# A minibinder against heterogeneous nuclear ribonucleoprotein K

The starting design is a 94-residue minibinder that lays two helices against its target, heterogeneous nuclear ribonucleoprotein K from Panheteroptera. All structures and binding effects here are computed estimates, untested by experiment.

Target sequence: MKRNSDMSGPRAQKRVRSGGGEEPALRILIPSKVAGSIIGKGGKNISKLRQDFNATVQVPDCSGPERVVSITADMETAINIVSQIIPCLEETFTKGEVDLRLLVHQSLAGCVIGKGGSKVKELREKTSAKIKIFGNCCPQSTDRVVSIAGTADVAVSGLKEIIELLKETPAKGYSEPYDPANFDEEYSEEYGGFGVPGPRGGPVWEGPRGGGGYPPPARDNYRTPRFNRGDSGRRSDRGGSRR

Starting design: HSLAAELRKLLRFYKGREQAYKDAFQEALDDVEEEFANGDITKAQRKQKIANLTAQYAYLITLDGTIYMLEVEDAKEEHAERLARRALGGDPDQ

Co-folded model of the target and the binder:
């Protein structure tokens, strides 16, 4: 007499998460004009990218001047997809240079900068890229922009080095990815957004406005920092319904 | 436009952020003390929450201080490069 149906197994099968690999989600902030070029007429370009690389590529629609490209693939594939997107970025900037704006969780920004700026200075020398980390998080988020600027090859080299640097380090603490629906024109320059006409001293890209309206009121020149208070990070978002 | 104006803008921005960090940190500490006073957390939980907040504050202050220093250095280098290009070009196209 034997019984091999003890309840040792019933829950184990619930964990079957086929395809649950931890592929990197590379996120890049782009001008909305570039999004149209990446998507292509009838979505043909983005469909080709997805098929050619067997990857998830998303460019969610947004009414503002900037969008986020999200690429879910292994690191080498993601870099190759970015290389295919670079020509679209080059059309927006002058003289064969691009400004590739990577979104990283604020807990990882310190890894890119290093003590006293030593790592970012090392990366700048190694790649010849102009690498900058912006002082504000993107609105309503825990993301900081890392700007990687130069020629196409230089920008891709900078991206590769930063991805290699970060690949083994998970983000820590509360995470709220940037949603471009929260675009904040008043702080665009401080977080590295595309809500203002071209960068200072550089080529001018056409801003989202034709210029005739009155400027937004100046409210604050900085934003309140976001601390992880340990309350799952969501309690304060519903202030108006507190009872 | 002038380097001095650019550096003043950077300083004003990062000074404002430093004060905002201090105010937000103090508010978070006050909330923990209120939770403890209300009996919502134990003495050990209070100690851990304060340690976590202090570590976050230290990280953010150091991060933004380093970014500020890098931005000041970059602004100075860009200015020096502009002066060097103007001197080498010798053009009156200003």
């Amino acid at each position: 007499m034997k019984r091999n149906s003890d309840m040792s197994g019933p829950r184990a099968q619930k964990r079957v998460r086929s395809g649950g690999g931890e592929e990197p989600a590379l996120r890049i902030l782009i001008p909305s004009k570039v999004a149209g070029s990446i998507i292509g007429k009838g979505g043909k370009n983005i469909s080709k990218l997805r098929q050619d690389f067997n990857a998830t590529v998303q460019v969610p629609d947004c009414s503002g001047p900037e969008r986020v490209v999200s690429i879910t693939a292994d690191m080498e594939t993601a870099i190759n997809i970015v290389s295919q997107i670079i020509p679209c970025l080059e059309e927006t900037f002058t003289k064969g240079e691009v400004d590739l704006r990577l979104l990283v969780h604020q807990s990882l920004a310190g890894c890119v900068i290093g003590k006293g700026g030593s790592k970012v200075k090392e990366l700048r020398e190694k790649t010849s890229a102009k690498i900058k980390i912006f002082g504000n998080c993107c609105p309503q988020s825990t993301d900081r922009v890392v700007s990687i600027a130069g020629t196409a090859d230089v920008a891709v080299s900078g991206l590769k080095e930063i991805i290699e640097l970060l690949k083994e380090t998970p983000a820590k603490g509360y995470s709220e990815p940037y949603d471009p629906a929260n675009f904040d024109e008043e702080y665009s320059e401080e977080y590295g957004g595309f809500g203002v006409p071209g960068p200072r001293g550089g080529p001018v890209w056409e801003g989202p406005r034709g210029g005739g309206g009155y400027p937004p009121p100046a409210r604050d020149n900085y934003r309140t920092p976001r601390f992880n208070r340990g309350d799952s990070g969501r309690r304060s978002d519903r202030g108006g319904s507190r009872r | 436009h002038s380097l001095a104006a650019e550096l003043r803008k950077l300083l004003r921005f990062y000074k404002g952020r430093e004060q905002a960090y201090k105010d937000a940190f103090q508010e978070a500490l006050d909330d923990v003390e209120e939770e403890f006073a209300n009996g919502d957390i134990t003495k050990a939980q209070r100690k851990q929450k304060i340690a976590n907040l202090t570590a976050q504050y230290a990280y953010l202050i150091t991060l933004d201080g380093t970014i500020y220093m890098l931005e000041v250095e970059d602004a100075k280098e860009e200015h020096a490069e502009r002066l060097a290009r103007r001197a080498l070009g010798g053009d009156p196209d200003q």

The binder's second helix runs along the target from Gln106 to Arg124, while both helices surround the target's loop residue Phe227. Acidic binder side chains pair with the target's Lys121, Arg124, Arg144, Arg200 and Arg229. Throughout, residues numbered above 94 are the target's and the rest are the binder's. Each trial modifies the baseline, the best design so far.

## The middle of the second helix

The binder's Gln56 rests against Phe227 and Asn228 and hydrogen-bonds to the Asn228 backbone. If Q56E were the only difference, would binding remain the same?

No, it is predicted to increase, and Q56E enters the baseline. Glu56 keeps the same contacts, so they do not explain the gain. Its negative charge may suit a loop that carries Arg226 and Arg229.

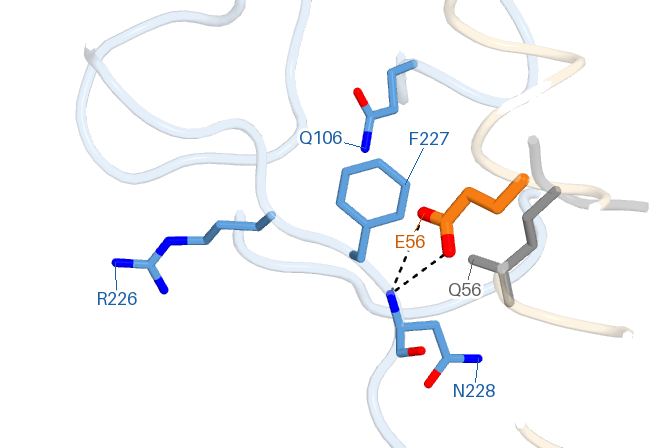
Q56E beside the target's Gln106, Arg226, Phe227 and Asn228, with the old side chain gray, the new one orange and target residues blue. In every panel, a dashed line is a polar contact in that particular model; the text counts only contacts that most of the models share.

Leu63 touches the target's Ala109, and Asp64 forms a salt bridge with Arg144. Is a variant with L63I and D64E worse at binding than the baseline?

Yes, far worse in the prediction, and both are dropped. No reliable pose emerges. Branching nearer the backbone at 63 or a longer acid at 64 might spoil the fit, but their effects cannot be separated.

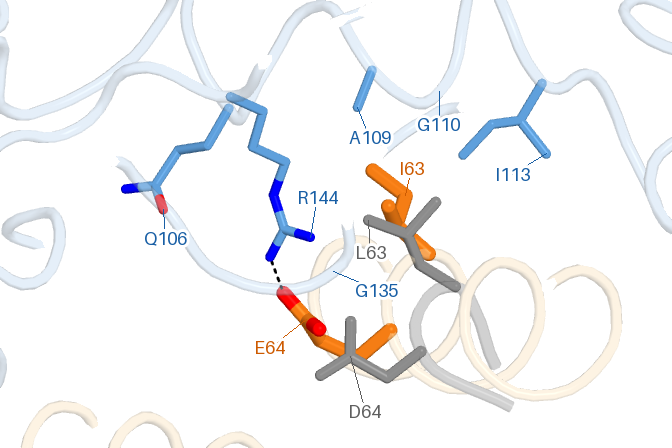
L63I and D64E near the target's Ala109, Ile113 and Arg144.

Would L63K alone, replacing the leucine against Ala109, leave the binder binding any differently?

Yes, it is predicted to bind far more weakly, so Leu63 stays. Again the binder cannot be placed with confidence. Both trials are consistent with a site that needs leucine's shape and nonpolar character.

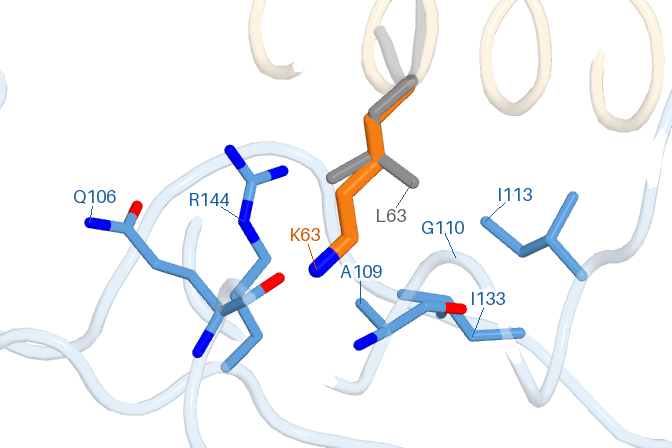
L63K overlaid on the earlier pose, near the target's Ala109, Ile113 and Arg144.

Leu11 makes no lasting target contact, while Asp64 pairs with Arg144. Suppose L11E and D64N were present. Would this become a poorer binder?

No, a better one by prediction, and both mutations are carried forward. Neither new residue holds a contact, but the binder's Tyr14 now meets Gly135. The salt bridge at 64 appears dispensable, though neither mutation can be credited alone.

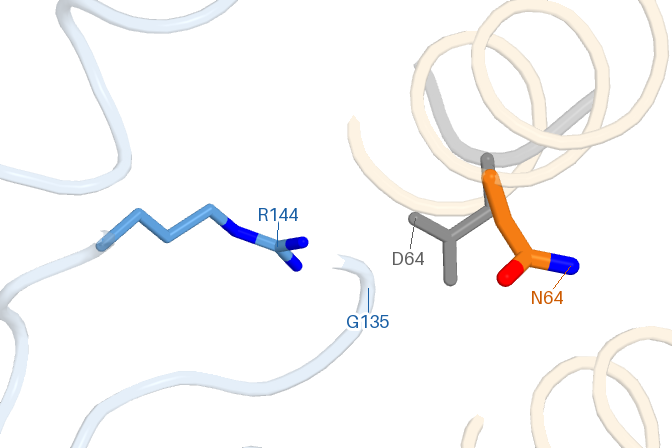
D64N beside the target's Gly135 and Arg144.

## Along both helices

Phe25, on the first helix, lies against the target's Phe227. How would F25L change the binder's engagement?

It weakens the modeled engagement and is set aside. Leu25 has no stable contact, and the pose shifts. Ala20 reaches Tyr214, but Tyr14 leaves Gly135, Tyr21 leaves Pro225 and Leu53 leaves Phe227. The larger aromatic ring probably helps seat this target loop.

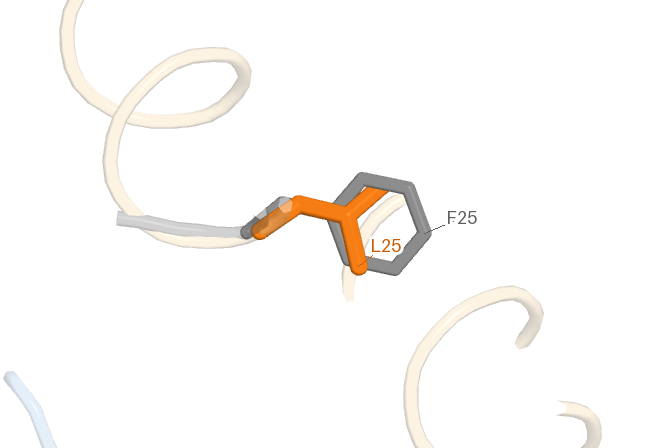
F25L, with the old binder overlaid on the new pose and no target residue close enough to draw.

Thr66 sits against the target's Ile113 and Gly116. Is the design a worse binder after T66V?

No, it is expected to bind about the same, and the baseline stands. Valine keeps both contacts, and elsewhere Lys9 gains a salt bridge to Glu189. The two side chains have similar shapes, which suggests that threonine's hydroxyl matters little here.

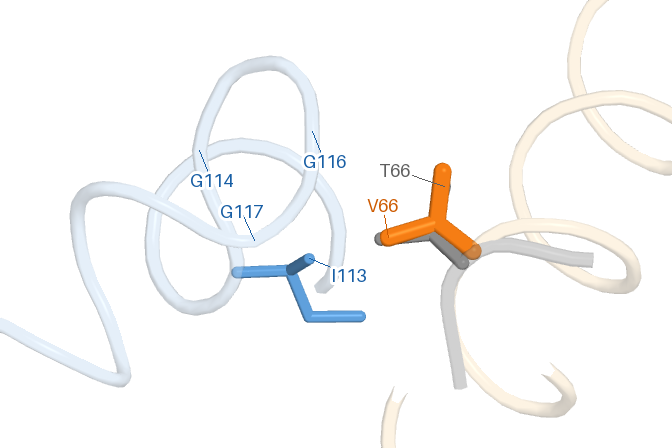
T66V beside the target's Ile113, Gly114, Gly116 and Gly117.

Neither Gln45 nor Thr62 touches the target consistently. If Q45E and T62K were the only differences, would binding remain the same?

Yes, predicted binding is about the same, and neither is adopted. The new charges find no regular partners, which may be why they matter little, although Glu56 loses its packing against Asn228.

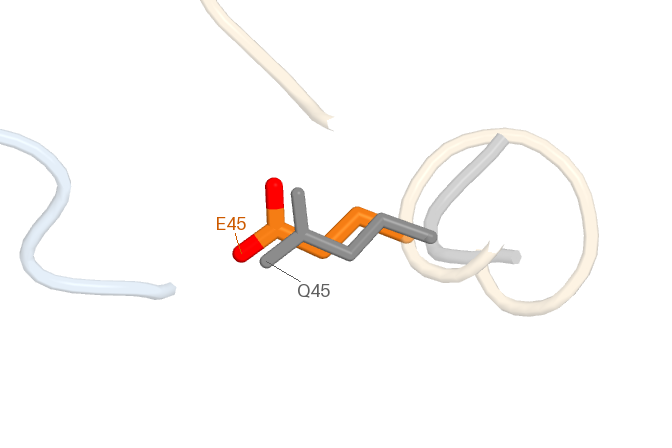
Q45E, with the old binder overlaid on the new pose and no target residue within drawing range.

Ala28 touches the target's Arg229, while Glu78 has no lasting contact. Is a variant with A28D and E78Y worse at binding?

Yes, it is computed to be worse and is discarded. Asp28 forms salt bridges with Arg219, Arg226 and Arg229, and Tyr78 stays unengaged. However, the pose shifts, and Phe25, Leu53 and Glu56 all lose Phe227. The new charge pairs may not repay that lost packing, though neither mutation is tested alone.

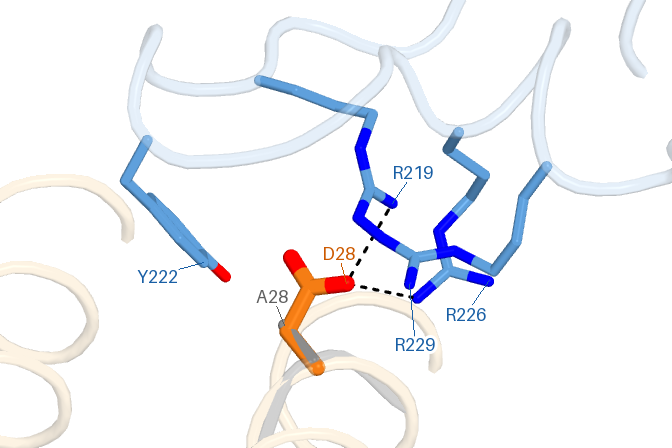
A28D, with the old binder overlaid on the new pose, near the target's Arg219, Tyr222, Arg226 and Arg229.

Asp23 has no regular target partner, whereas Glu73 pairs with Lys121. Would D23N and E73R leave the design binding any differently?

Yes, far more weakly according to the prediction, so neither is kept. There is no trustworthy pose to inspect. Repulsion between Arg73 and the target's Lys121 and Arg124 is plausible, but D23N may contribute.

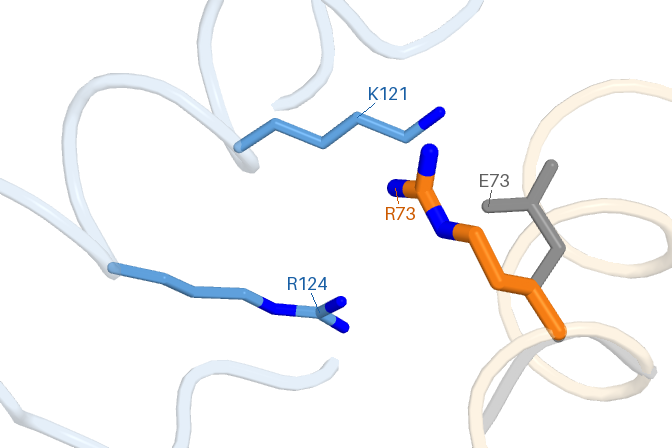
E73R overlaid on the earlier pose, beside the target's Lys121 and Arg124.

## Around the target's Gly135

The binder's Phe13 leans on Glu190. Suppose F13L were present. Would this become a poorer binder?

No, it is predicted to be a better one, and F13L joins the baseline. Leu13 still meets Glu190, and Lys9 gains a salt bridge to Glu189. Tyr14 loses Gly135, and Arg17 loses its hydrogen bonds to Gly135 and Asn136. The smaller side chain may fit more easily. The salt bridge alone is a doubtful explanation, since it also appears with T66V.

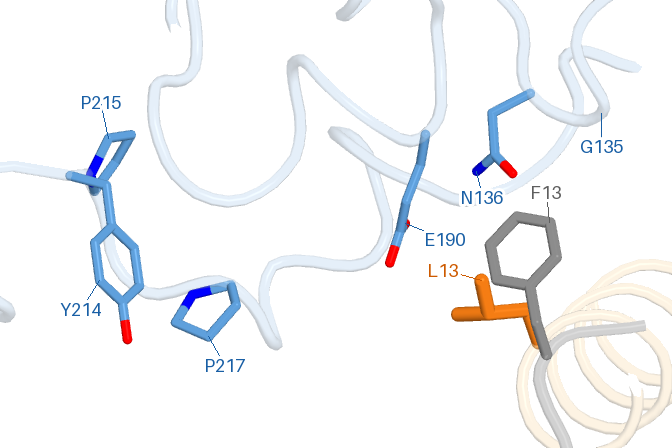
F13L near the target's Gly135, Asn136, Glu190 and Tyr214.

Ile67 nestles against the target's Ile113 and Gly135. How would I67W change engagement?

It greatly weakens predicted engagement, so Ile67 stays. Trp67 keeps Gly135 and hydrogen-bonds to the Ile133 backbone, but loses Ile113. Elsewhere, Arg17 regains its bond to Asn136 and Glu71 pairs with Lys132. The bulky ring probably disrupts a close nonpolar fit that these polar contacts cannot replace.

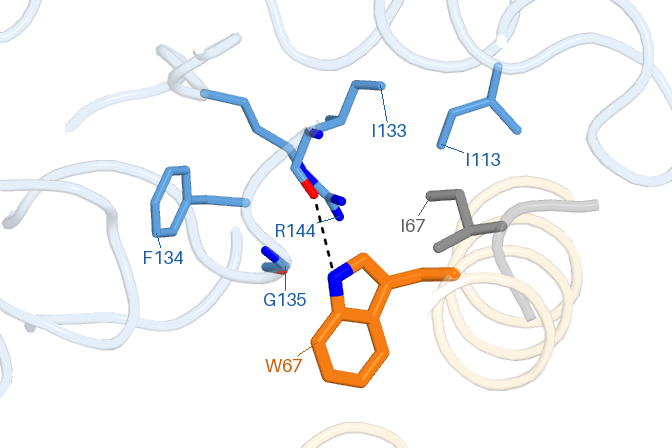
I67W among the target's Ile113, Ile133, Gly135 and Arg144.

## The target's Phe227 loop

Asp31 forms a salt bridge with the target's Arg229. Is the design a worse binder after D31E?

No, its computed binding is about the same, and Asp31 is retained. Glu31 only grazes Arg229 and Arg234, suggesting that a firm salt bridge here adds little.

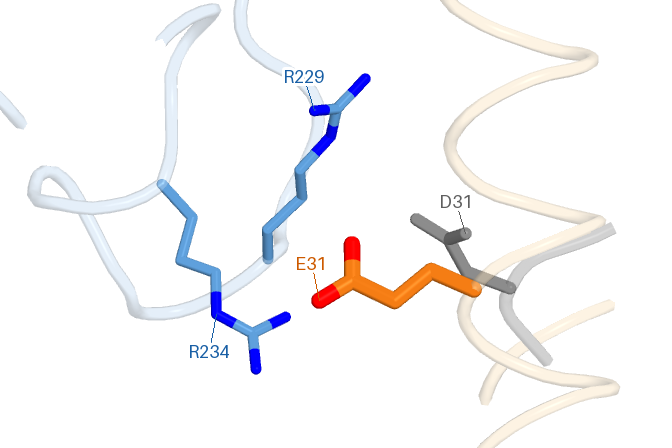
D31E near the target's Arg229 and Arg234.

Leu60 rests on the target's Phe227. If L60F were the only difference, would binding remain the same?

Yes, roughly the same in the prediction, and the baseline is unchanged. Phe60 keeps Phe227 and also reaches Gln106. Either hydrophobic side chain seems able to cover the target's ring.

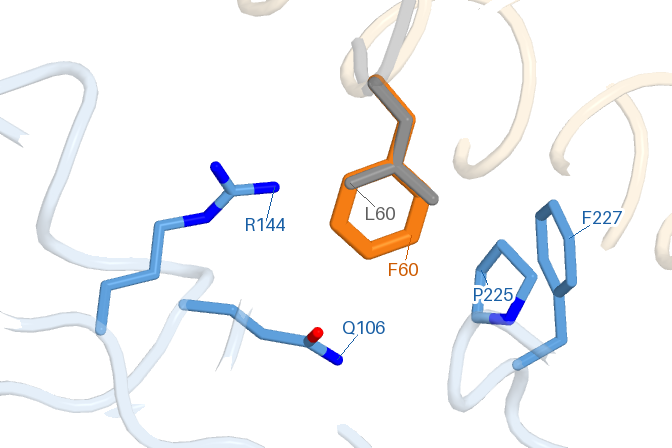
L60F near the target's Gln106, Arg144, Pro225 and Phe227.

Lys9 pairs with Glu189, while Glu56 lies against Phe227 and Asn228 and bonds to the latter's backbone. Is a variant with K9N and E56A worse at binding?

Yes, it is predicted to be worse, and both are dropped. Asn9 has no stable contact, and Ala56 merely brushes Phe227. The pose shifts, adding an Arg17 hydrogen bond to the Gly135 backbone and packing of Ala28 against Phe227 and Tyr59 against Gln106. The losses at either mutated position could account for the decline.

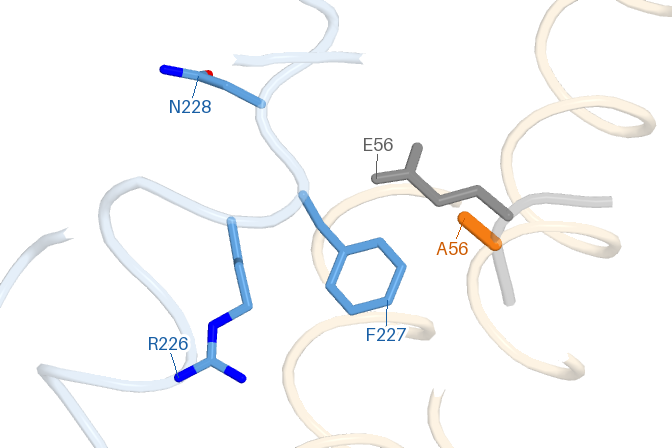
E56A beside the target's Arg226, Phe227 and Asn228.

## Other sites on the second helix

Would T66L, replacing the threonine against Ile113 and Gly116, leave the design binding any differently?

No, modeled binding is essentially unchanged, and Thr66 stays. Leu66 keeps both contacts, and Leu70 now also touches Ile113. As with valine, preserving the packing appears sufficient.

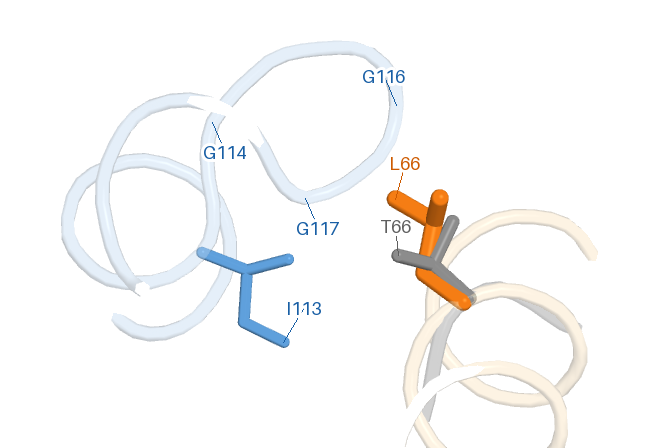
T66L beside the target's Ile113, Gly114, Gly116 and Gly117.

Lys49 only skims the target's Arg229, Gly230 and Ser232. Suppose K49Q were present. Would this become a poorer binder?

No, it is expected to be about as good as before, and the mutation is not adopted. Gln49 makes no lasting contact, and there was probably little to lose.

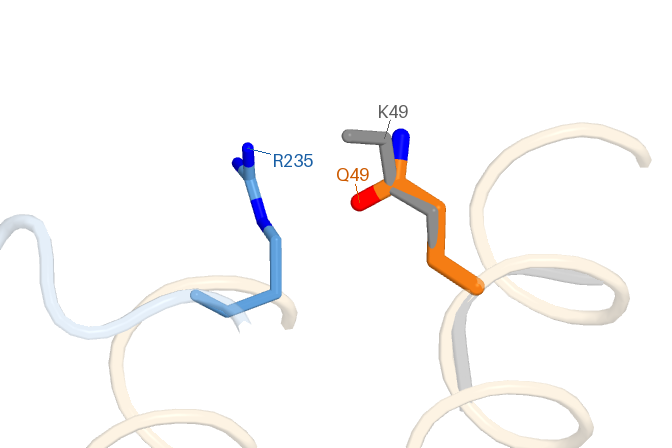
K49Q, with the old binder overlaid on the new pose, near the target's Arg235.

## The whole interface

The best design carries L11E, F13L, Q56E and D64N. It is predicted to bind far better than the starting design, with a confidently modeled interface.

Final design: HSLAAELRKLERLYKGREQAYKDAFQEALDDVEEEFANGDITKAQRKQKIANLTAEYAYLITLNGTIYMLEVEDAKEEHAERLARRALGGDPDQ

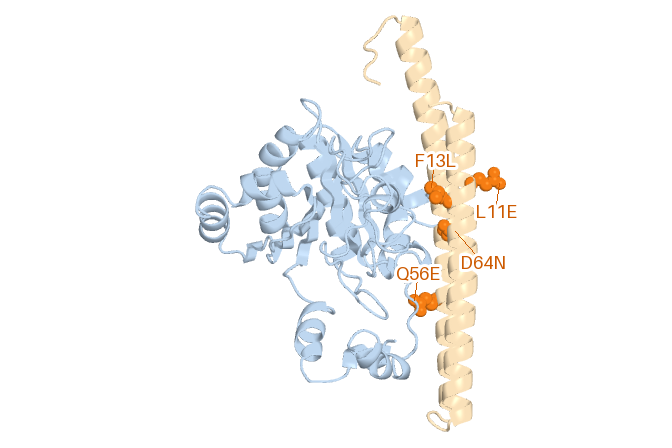
The final complex, with the target pale blue, the binder pale orange and side chains that differ from the start as orange spheres.

What does this target want from a binder? The predictions favor two well-packed patches. Around the target's Phe227, where Ala24 and Tyr57 also sit, they favor phenylalanine at 25, glutamate at 56 and either leucine or phenylalanine at 60. Against Ala109, Ile113 and the nearby glycines, they favor leucine at 63 and isoleucine at 67, while 66 accepts threonine, valine or leucine. Tyr59 adds hydrogen bonds to the target backbone, though no trial tests it.

Beyond these patches, the predictions prefer leucine to phenylalanine at 13, favor Glu11 and Asn64 taken together, and are consistent with keeping acids opposite Lys121 and Arg124. They argue against lysine at 63, tryptophan at 67, probably a positive charge at 73, and new salt bridges that come at the cost of packing on Phe227.